# Minibinder variants against the transcriptional regulator NrdR

The target is the transcriptional regulator NrdR from unclassified Methanomassiliicoccales.

Target sequence: MAYNKKFQSRSDKYKPTSNDTTRVPMLNLRRINEFKYDIREALDSKQMDPAVKQTLIASVIAKASRQSIVEAKQYVRESQANGMVTKEVSDSICYLLDRYTKFQSQMV

Starting minibinder: SDADDRILRELTALLRRLDDSDDSDNEETYIIKVFAIAFLEAIIIRRQGGPDDKKENERKFFSDAARDLIDFLRSILSN

Folding the sequences together gives this model.
């Protein structure tokens, strides 16, 4: 009975059922200073090379504000897989990204 | 290296355009300053020339980040 929805032919195509919404989860730039403070505080409690920490924060902000929260999370998970950040750091950043998400229309 | 020098020049040019433009706010300036530091760290790591390849991921991490940020800044400063 436990069917799997994870590989149900959903990874390759455009979304068919969405009526018109093209809302993309983006970093809420009106709260960028709060986000910078929170993410720095979360990482300051970890043993990280300061240069890695600063670069990670800037890259996350750049991707979440220009591309989407989804790309920013992917970048963080890839950095984890490459051994640049721990799982704890990766989870913390993804949590903060969700907390500061704002959905935006990608129309003209 | 030549690639590192090119990236430094691009960052410097973007900083000058931001300063000449309108000094609107500090988010972009903050990001640029942080990435300049990260790029300098990448150069320092390469110049140490460590014999172990363990730093290959670290070098790529900083190099990719610097490249991505330059593209980001060009996108928001394109006027």
């Amino acid at each position: 009975m436990a069917y799997n929805k994870k590989f149900q032919s959903r990874s390759d195509k455009y979304k068919p059922t969405s009526n018109d919404t093209t809302r993309v989860p983006m970093l809420n730039l009106r709260r960028i200073n709060e986000f910078k403070y929170d993410i720095r505080e979360a990482l300051d409690s970890k043993q990280m090379d300061p240069a890695v920490k600063q670069t990670l924060i800037a890259s996350v902000i750049a991707k979440a504000s220009r591309q989407s929260i989804v790309e920013a999370k992917q970048y963080v998970r890839e950095s984890q897989a490459n051994g640049m950040v721990t799982k704890e750091v990766s989870d913390s950043i993804c949590y903060l990204l969700d907390r500061y998400t704002k959905f935006q229309s990608q129309m003209v | 290296s030549d690639a590192d020098d090119r990236i430094l020049r691009e960052l410097t040019a973007l900083l000058r355009r931001l300063d000449d433009s309108d000094d609107s706010d500090n988010e972009e300036t903050y990001i640029i300053k942080v990435f300049a530091i990260a790029f300098l760290e990448a150069i320092i790591i390469r110049r140490q020339g460590g014999p172990d390849d363990k730093k290959e991921n670290e070098r790529k991490f900083f190099s990719d980040a610097a490249r991505d940020l330059i593209d980001f800044l060009r996108s928001i400063l394109s006027n």

All structures described here, and every gain, loss or tie between designs, are computed estimates rather than measurements.

## Val34→Pro and Phe62→Trp

Upon these replacements, the complex is predicted to form less readily than with the starting binder, which is the first reference. Val34 in binder helix 2 originally packs against target Gln54 and Ala58, and Phe62 in helix 3 against target Ala51, Val52 and Thr55. The candidate has no reliable placement. Proline may distort the helix, or tryptophan may overfill the phenylalanine site.

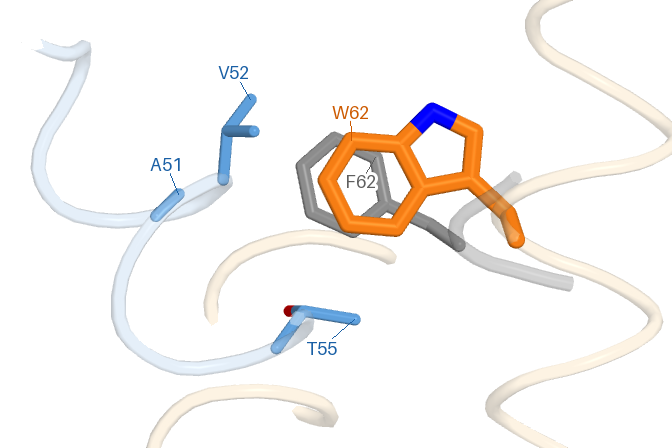
Phe62→Trp beside target Ala51, Val52 and Thr55, with the old side chain gray, the new one orange and target residues blue. Only one of the repeated predictions is pictured each time, with dashes for its possible hydrogen bonds; the text counts only contacts that most of the models share.

## Ala65→Asn and Ser75→Phe

This candidate is a large predicted regression from the reference. Both original residues lie in helix 3 and only graze the target, Ala65 at Thr55 and Ser59, and Ser75 at Arg66. No dependable complex emerges with the bulkier pair, so a light contact need not mean spare room.

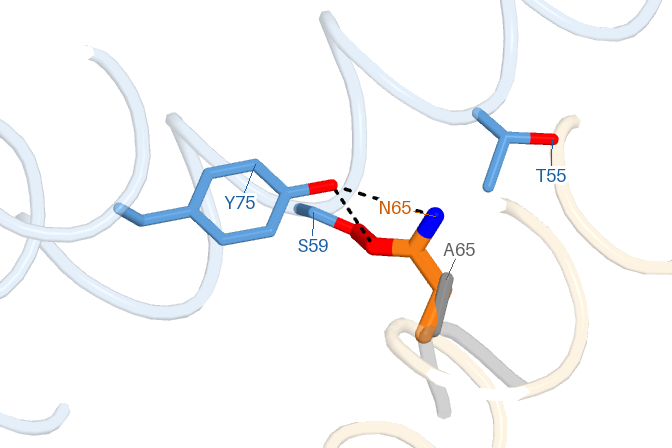
Ala65→Asn near target Thr55, Ser59 and Tyr75.

## Arg46→Trp, Leu69→Met and Phe72→Met

The computed verdict on this candidate is a greatly improved binder. In helix 3, Leu69 has no steady contact, whereas Met69 packs against target Ala58 and Ala62. Met72 keeps the contact of Phe72 with target Arg66 and adds Ala62 and Lys63. Trp46, in helix 2, brushes target Ala51, where arginine had no lasting contact.

The binder also shifts. Its Glu28, Ile31 and Ile32 gain packing on target Arg66, Leu29 and Ala62, respectively, while Ile31, Val34 and Phe35 lose contacts with target Ile61, Ala58 and Ser59. Flexible, nonpolar methionines plausibly suit the shallow surface around the target alanines, although no single replacement can be credited. All three are carried into the new reference.

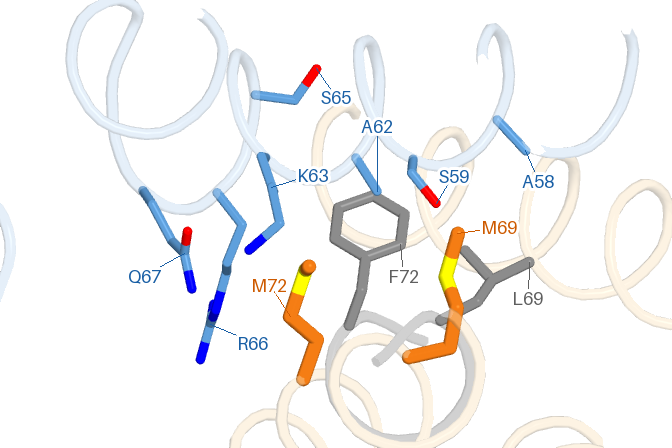
Phe72→Met and Leu69→Met with target Ala58, Ser59, Ala62, Lys63 and Arg66.

## Glu28→Met and Met72→Lys

Once these replacements are introduced, predicted binding becomes much weaker. Glu28, in helix 2, packs against target Ser65 and Arg66 and forms a salt bridge with the latter, while Met28 has no steady contact. The binder adopts a different pose, with Lys72 beside target Ala51 and paired with Asp49. Removing an acid and adding a base probably both disfavor the original site near target Lys63 and Arg66.

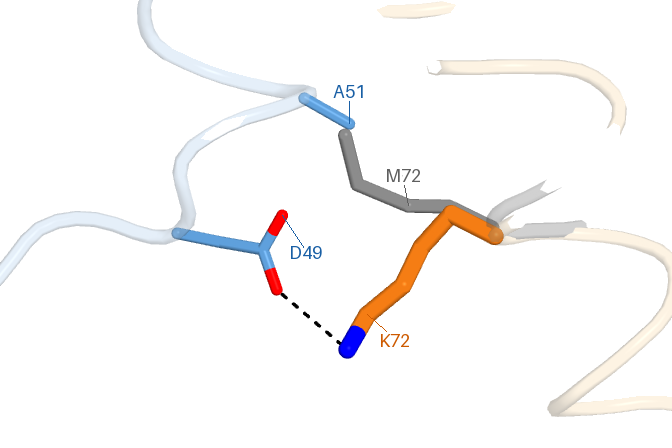
Met72→Lys near target Asp49 and Ala51, with the old binder laid onto the new pose.

## Glu27→Arg, Trp46→Phe and Glu58→Leu

With these three replacements, the modelled complex forms far less readily. In the reference, Glu27 of helix 2 packs against target Leu29, and Trp46 brushes Ala51. Glu58 of helix 3 rests on target Met84, close to the like-charged Asp49. Leucine would remove that repulsion, yet the candidate has no reliable pose, and the contacts do not explain why.

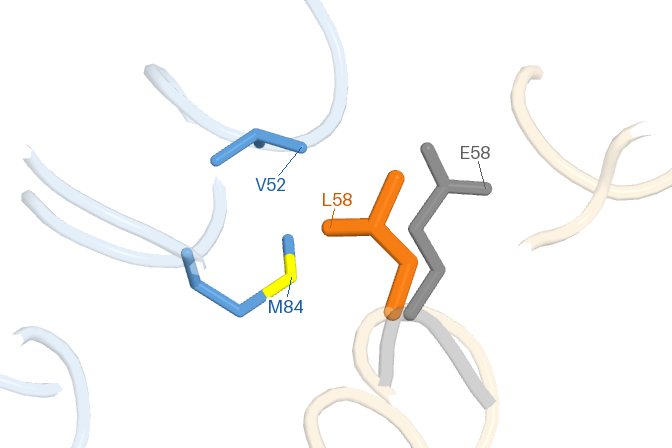
Glu58→Leu near target Val52 and Met84, with the variant laid onto the earlier design's pose.

## Glu28→Asp and Asn57→Asp

The prediction for this pair is a steep decline from the reference, with no trustworthy placement. Aspartate keeps the charge of Glu28 but has less reach toward target Arg66. Asn57, in helix 3, hydrogen-bonds to target Asn82, including its backbone, and packs against Met84. Aspartate lacks its side-chain donor, so the pair may weaken both ends of the interface at once.

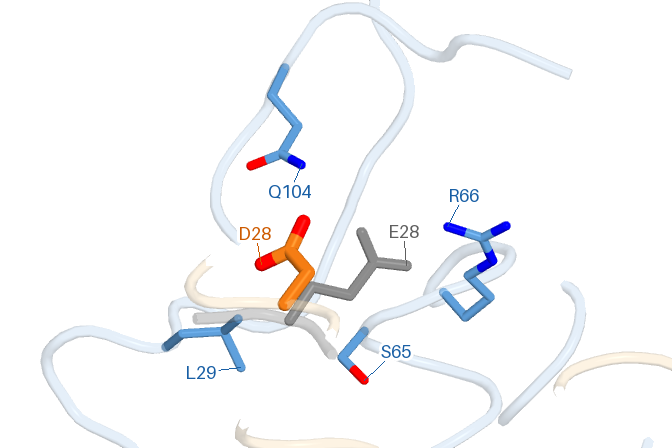
Glu28→Asp with target Leu29, Ser65 and Arg66.

## Phe39→Ala and Glu41→Asp

This candidate, altered twice in helix 2, is computed to be an impaired binder. Phe39 packs against target Thr55, whereas Ala39 only skims Gln54, Thr55 and Ala58. Either acid at position 41 makes marginal contact with Gln54. Binder Asn57 also loses its backbone hydrogen bond to target Asn82, and Phe61 its packing on Ser79. Alanine may be too small to cover Thr55.

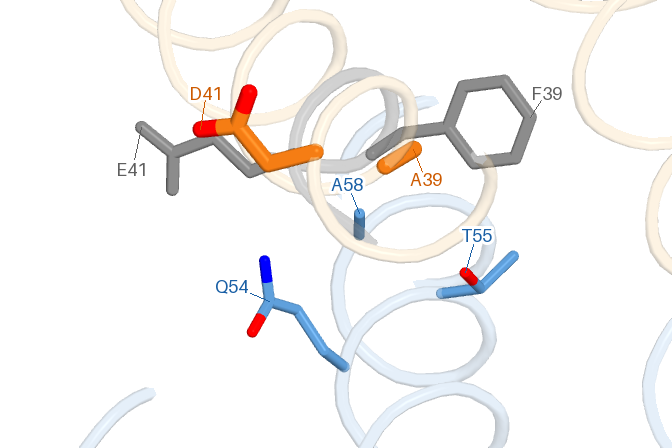
Phe39→Ala and Glu41→Asp facing target Gln54, Thr55 and Ala58.

## Ile32→Gln, Lys60→Tyr and Phe61→Ile

Once these changes are made, the binder is expected to be much weaker, and its position is unresolved. Phe61, in helix 3, normally contacts target Val52, Thr55, Leu56, Ser79 and Met84, a largely nonpolar patch that isoleucine may not fill. Glutamine puts a polar group where Ile32 of helix 2 meets target Ala62. Lys60 only grazes target Asn82, making the other two positions likelier causes.

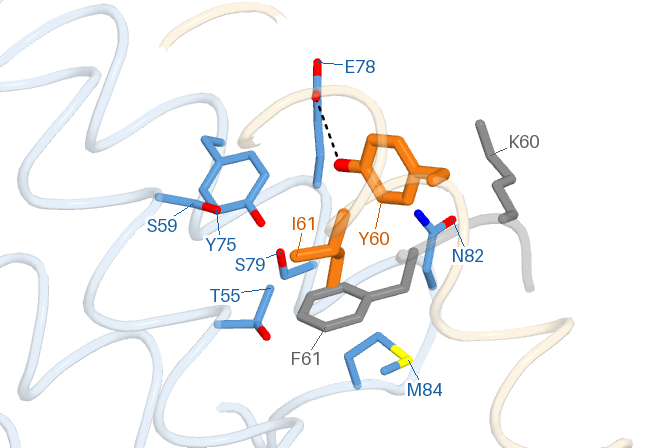
Phe61→Ile and Lys60→Tyr near target Thr55, Ser79, Asn82 and Met84.

## Glu28→Asp and Ile31→Val

Upon shortening these two helix 2 side chains, the complex is predicted to form less readily. Asp28 keeps the salt bridge with target Arg66 but loses the packing against Ser65 and Arg66. Val31 contacts target Leu29, as Ile31 does, and binder Ser75 loses its hydrogen bond to Arg66. Preserving charge and hydrophobicity appears insufficient here when reach is reduced.

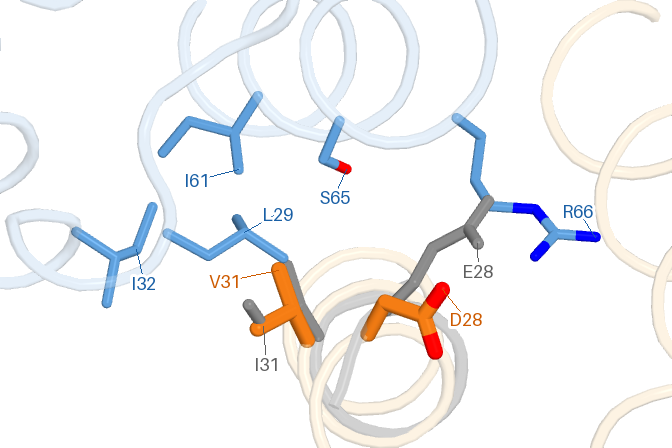
Glu28→Asp and Ile31→Val with target Leu29, Ile32, Ser65 and Arg66.

## Phe39→Tyr and Glu41→Gln

These replacements produce a large computed regression. Tyr39 still packs against target Thr55, and Gln41 remains at the fringe of Gln54. Binder Met72 gains contact with target Gln67, while Asn57 loses its backbone hydrogen bond to Asn82. These modest differences do not account for the size of the decline.

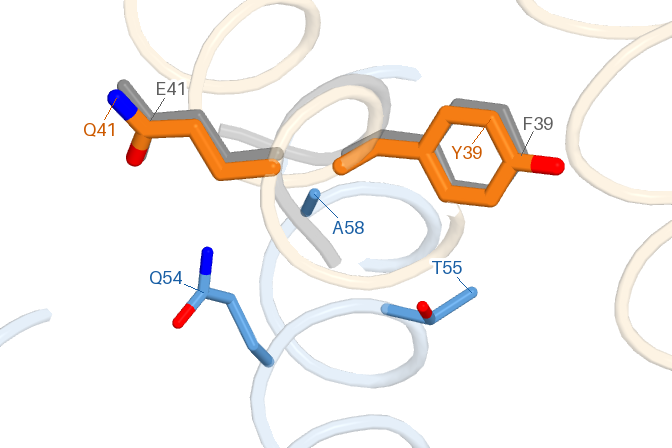
Phe39→Tyr and Glu41→Gln beside target Gln54, Thr55 and Ala58.

## Glu27→Arg and Phe39→Val

The predicted verdict here is an improved binder. Arg27 keeps the packing of glutamate against target Leu29 and adds a hydrogen bond to its backbone. Val39 preserves the Thr55 contact with less bulk. Binder Ile31 gains packing on target Ile32, and Met69 on Ser59, although Phe61 loses Ser79.

Valine may let the helices settle together while still covering Thr55, which alanine barely does. The result also suggests that Arg27 alone does not explain the earlier loss alongside Phe46 and Leu58. Both replacements enter the reference.

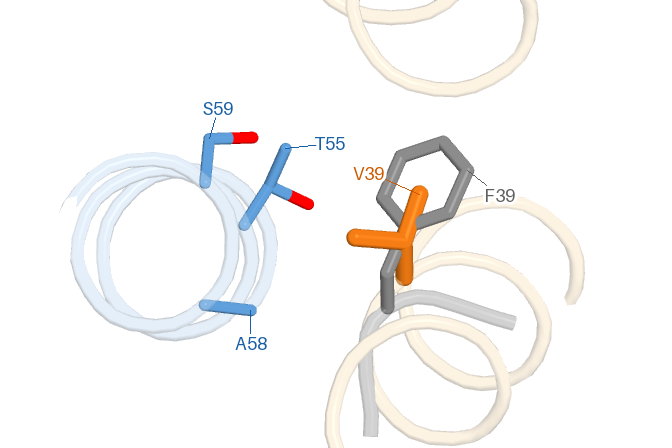
Phe39→Val facing target Thr55, Ala58 and Ser59.

## Glu28→Tyr, Ile31→Asn and Met72→Gln

Once this set is introduced, modelled binding weakens sharply. Glu28 by now only brushes target Ser65, and Tyr28 makes similarly faint contacts. Asn31 gives up the packing of isoleucine on target Leu29 and Ile32. Gln72 trades packing on target Ala62, Lys63 and Arg66 for a hydrogen bond to Arg66.

Binder Val39 and Asp68 also lose packing, and Asn57 its backbone hydrogen bond to target Asn82. The new polar bond apparently cannot offset such widespread losses.

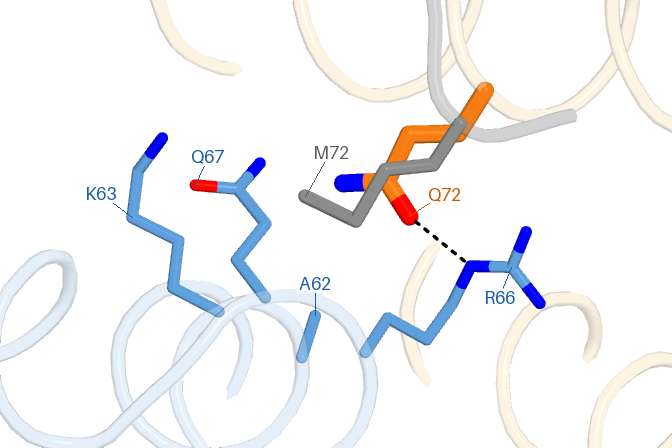
Met72→Gln with target Ala62, Lys63, Arg66 and Gln67.

## Glu28→Ser, Phe62→Tyr and Asp68→Glu

Upon these replacements, the complex is expected to form far less readily. Ser28 barely reaches target Arg66. Tyr62 retains contact with target Ala51 and Thr55 but exchanges packing on Val52 for a hydrogen bond to its backbone. Glu68, in helix 3, keeps the salt bridge with target Lys63 and adds a hydrogen bond to Gln67.

Elsewhere, binder Met69 gains target Ala58, Glu58 moves away from Asp49, and Ile76 loses Arg66. Several changes look favorable, so the contacts explain the result poorly. A hydroxyl in the nonpolar Phe62 site is one possible cost.

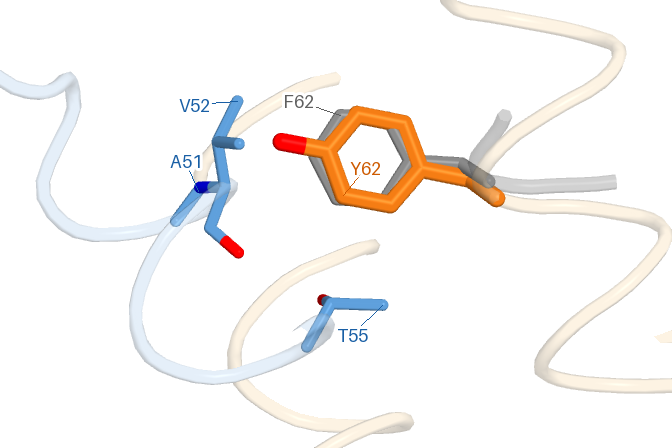
Phe62→Tyr against target Ala51, Val52 and Thr55.

## Ile31→Val, Phe35→Tyr and Phe62→Gly

This candidate falls far below the reference in the prediction and has no credible pose. Glycine removes the ring covering target Ala51, Val52 and Thr55 and may destabilize helix 3. Valine shortens the side chain facing target Leu29 and Ile32. Tyrosine enlarges Phe35 of helix 2, which lies against target Lys36, Ala58 and Ile61. Losing Phe62 is a plausible but unisolated cause.

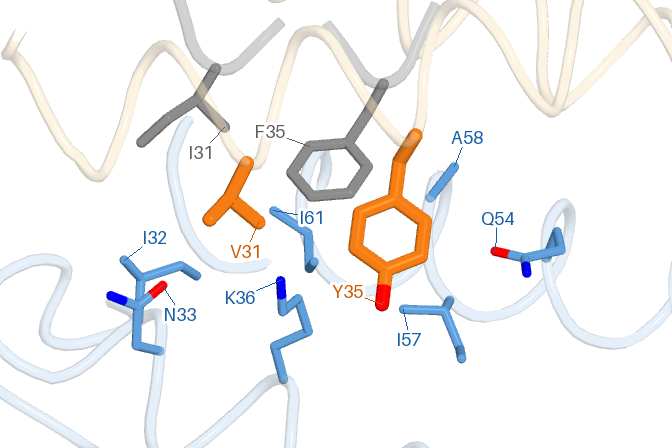
Phe35→Tyr and Ile31→Val near target Ile32, Lys36, Ala58 and Ile61.

## Phe35→Ala and Gly50→Tyr

This pair is computed to give an improved binder. Ala35 keeps only the contact with target Ala58, giving up Lys36 and Ile61. Position 50, in a binder loop, has no steady target contact as either glycine or tyrosine. The gain therefore has no obvious source in the contacts: alanine may relieve crowding, or tyrosine may act through the loop. Both are carried into the reference.

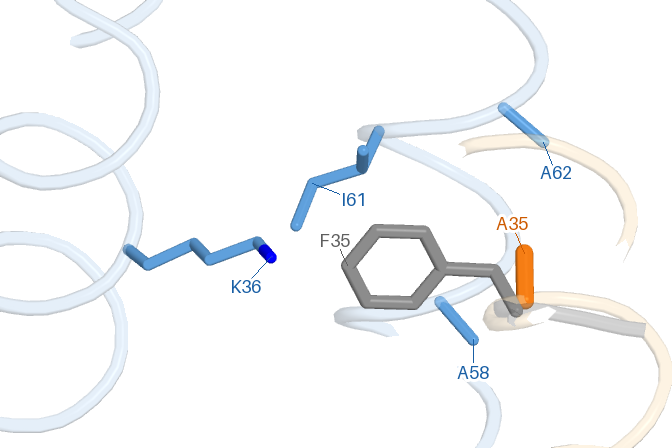
Phe35→Ala with target Lys36, Ala58, Ile61 and Ala62.

## Asn57→Asp, Ala65→Ser and Ser75→Ala

Once these replacements are made, predicted binding is neither tighter nor weaker, and the reference stands. Asp57 loses the hydrogen bond to the backbone of target Asn82 and only brushes Met84. Ala75 loses the bond to target Arg66, and binder Glu41 loses one to Gln54.

In return, Ser65 hydrogen-bonds to target Tyr75, while binder Phe61 and Met72 gain packing on Ser79 and Gln67. These changes may cancel, and Asp57 is evidently tolerated in this setting.

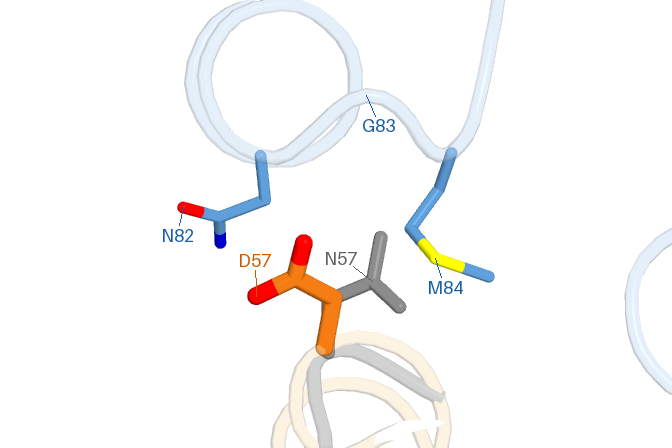
Asn57→Asp beside target Asn82, Gly83 and Met84.

## Ile32→Val, Glu41→Ser and Ser75→Glu

With these changes, the modelled complex forms about as readily as before, so the reference is kept. Val32 retains packing on target Arg66 but loses Ala62. Ser41 hydrogen-bonds to target Gln54, as glutamate does, and Glu75 turns the hydrogen bond with Arg66 into a salt bridge. The charge pair may offset the lost packing, or both may matter little.

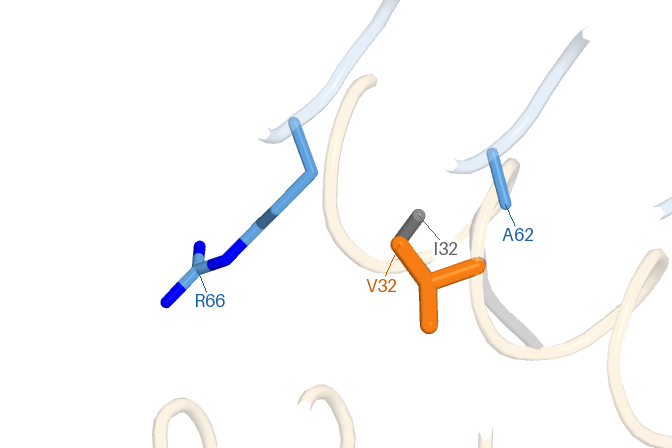
Ile32→Val facing target Ala62 and Arg66.

## Met72→Ala and Ser75→Gln

The prediction shows essentially no change from the reference, which is retained. Ala72 only grazes target Arg66, giving up the broader packing of methionine, and binder Asp68 loses packing on Lys63. Gln75 maintains the hydrogen bond to Arg66. Methionine thus seems dispensable here, and the earlier losses with Lys72 and Gln72 may reflect their polarity or the accompanying replacements.

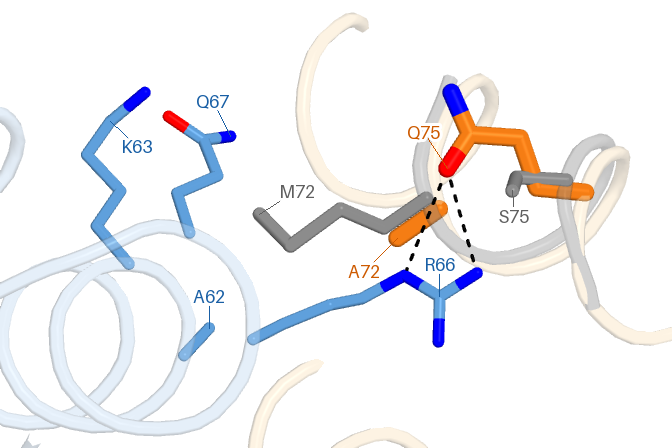
Met72→Ala and Ser75→Gln with target Ala62, Lys63, Arg66 and Gln67.

## Final design and target preferences

The best design carries Glu27→Arg, Phe35→Ala, Phe39→Val, Arg46→Trp, Gly50→Tyr, Leu69→Met and Phe72→Met. It is predicted to bind far better than the starting binder, with a confidently modelled interface.

Final sequence: SDADDRILRELTALLRRLDDSDDSDNRETYIIKVAAIAVLEAIIIWRQGYPDDKKENERKFFSDAARDMIDMLRSILSN

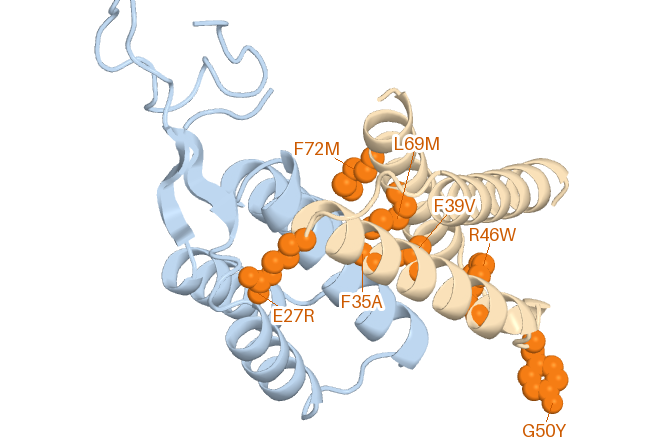
The final complex, with the target pale blue, the binder pale orange and side chains that differ from the start as orange spheres.

The predictions favor nonpolar coverage of the target's helical face, although every candidate combines replacements and individual roles remain inferences. Binder Phe61 and Phe62 cover target Ala51, Val52, Thr55, Leu56 and Met84, and every candidate altering either one fares worse. Ile31 meets target Leu29 and Ile32, while Met69 and Met72 lie across Ser59, Ala62, Lys63 and Arg66, with alanine tolerated at 72. Along helix 2, compact Ala35 and Val39 suit target Ala58 and Thr55.

At the edges, the models favor Arg27 by target Leu29, Asp68 paired with Lys63, and retention of Glu28. Positions 41, 57 and 75 offer polar contacts to target Gln54, Asn82 and Arg66 but accept some alternatives. The predictions argue against proline in helix 2, shorter or polar residues at 31, tyrosine at 35 or 39, lysine near the target's basic patch, and trading nonpolar packing for extra hydrogen bonds.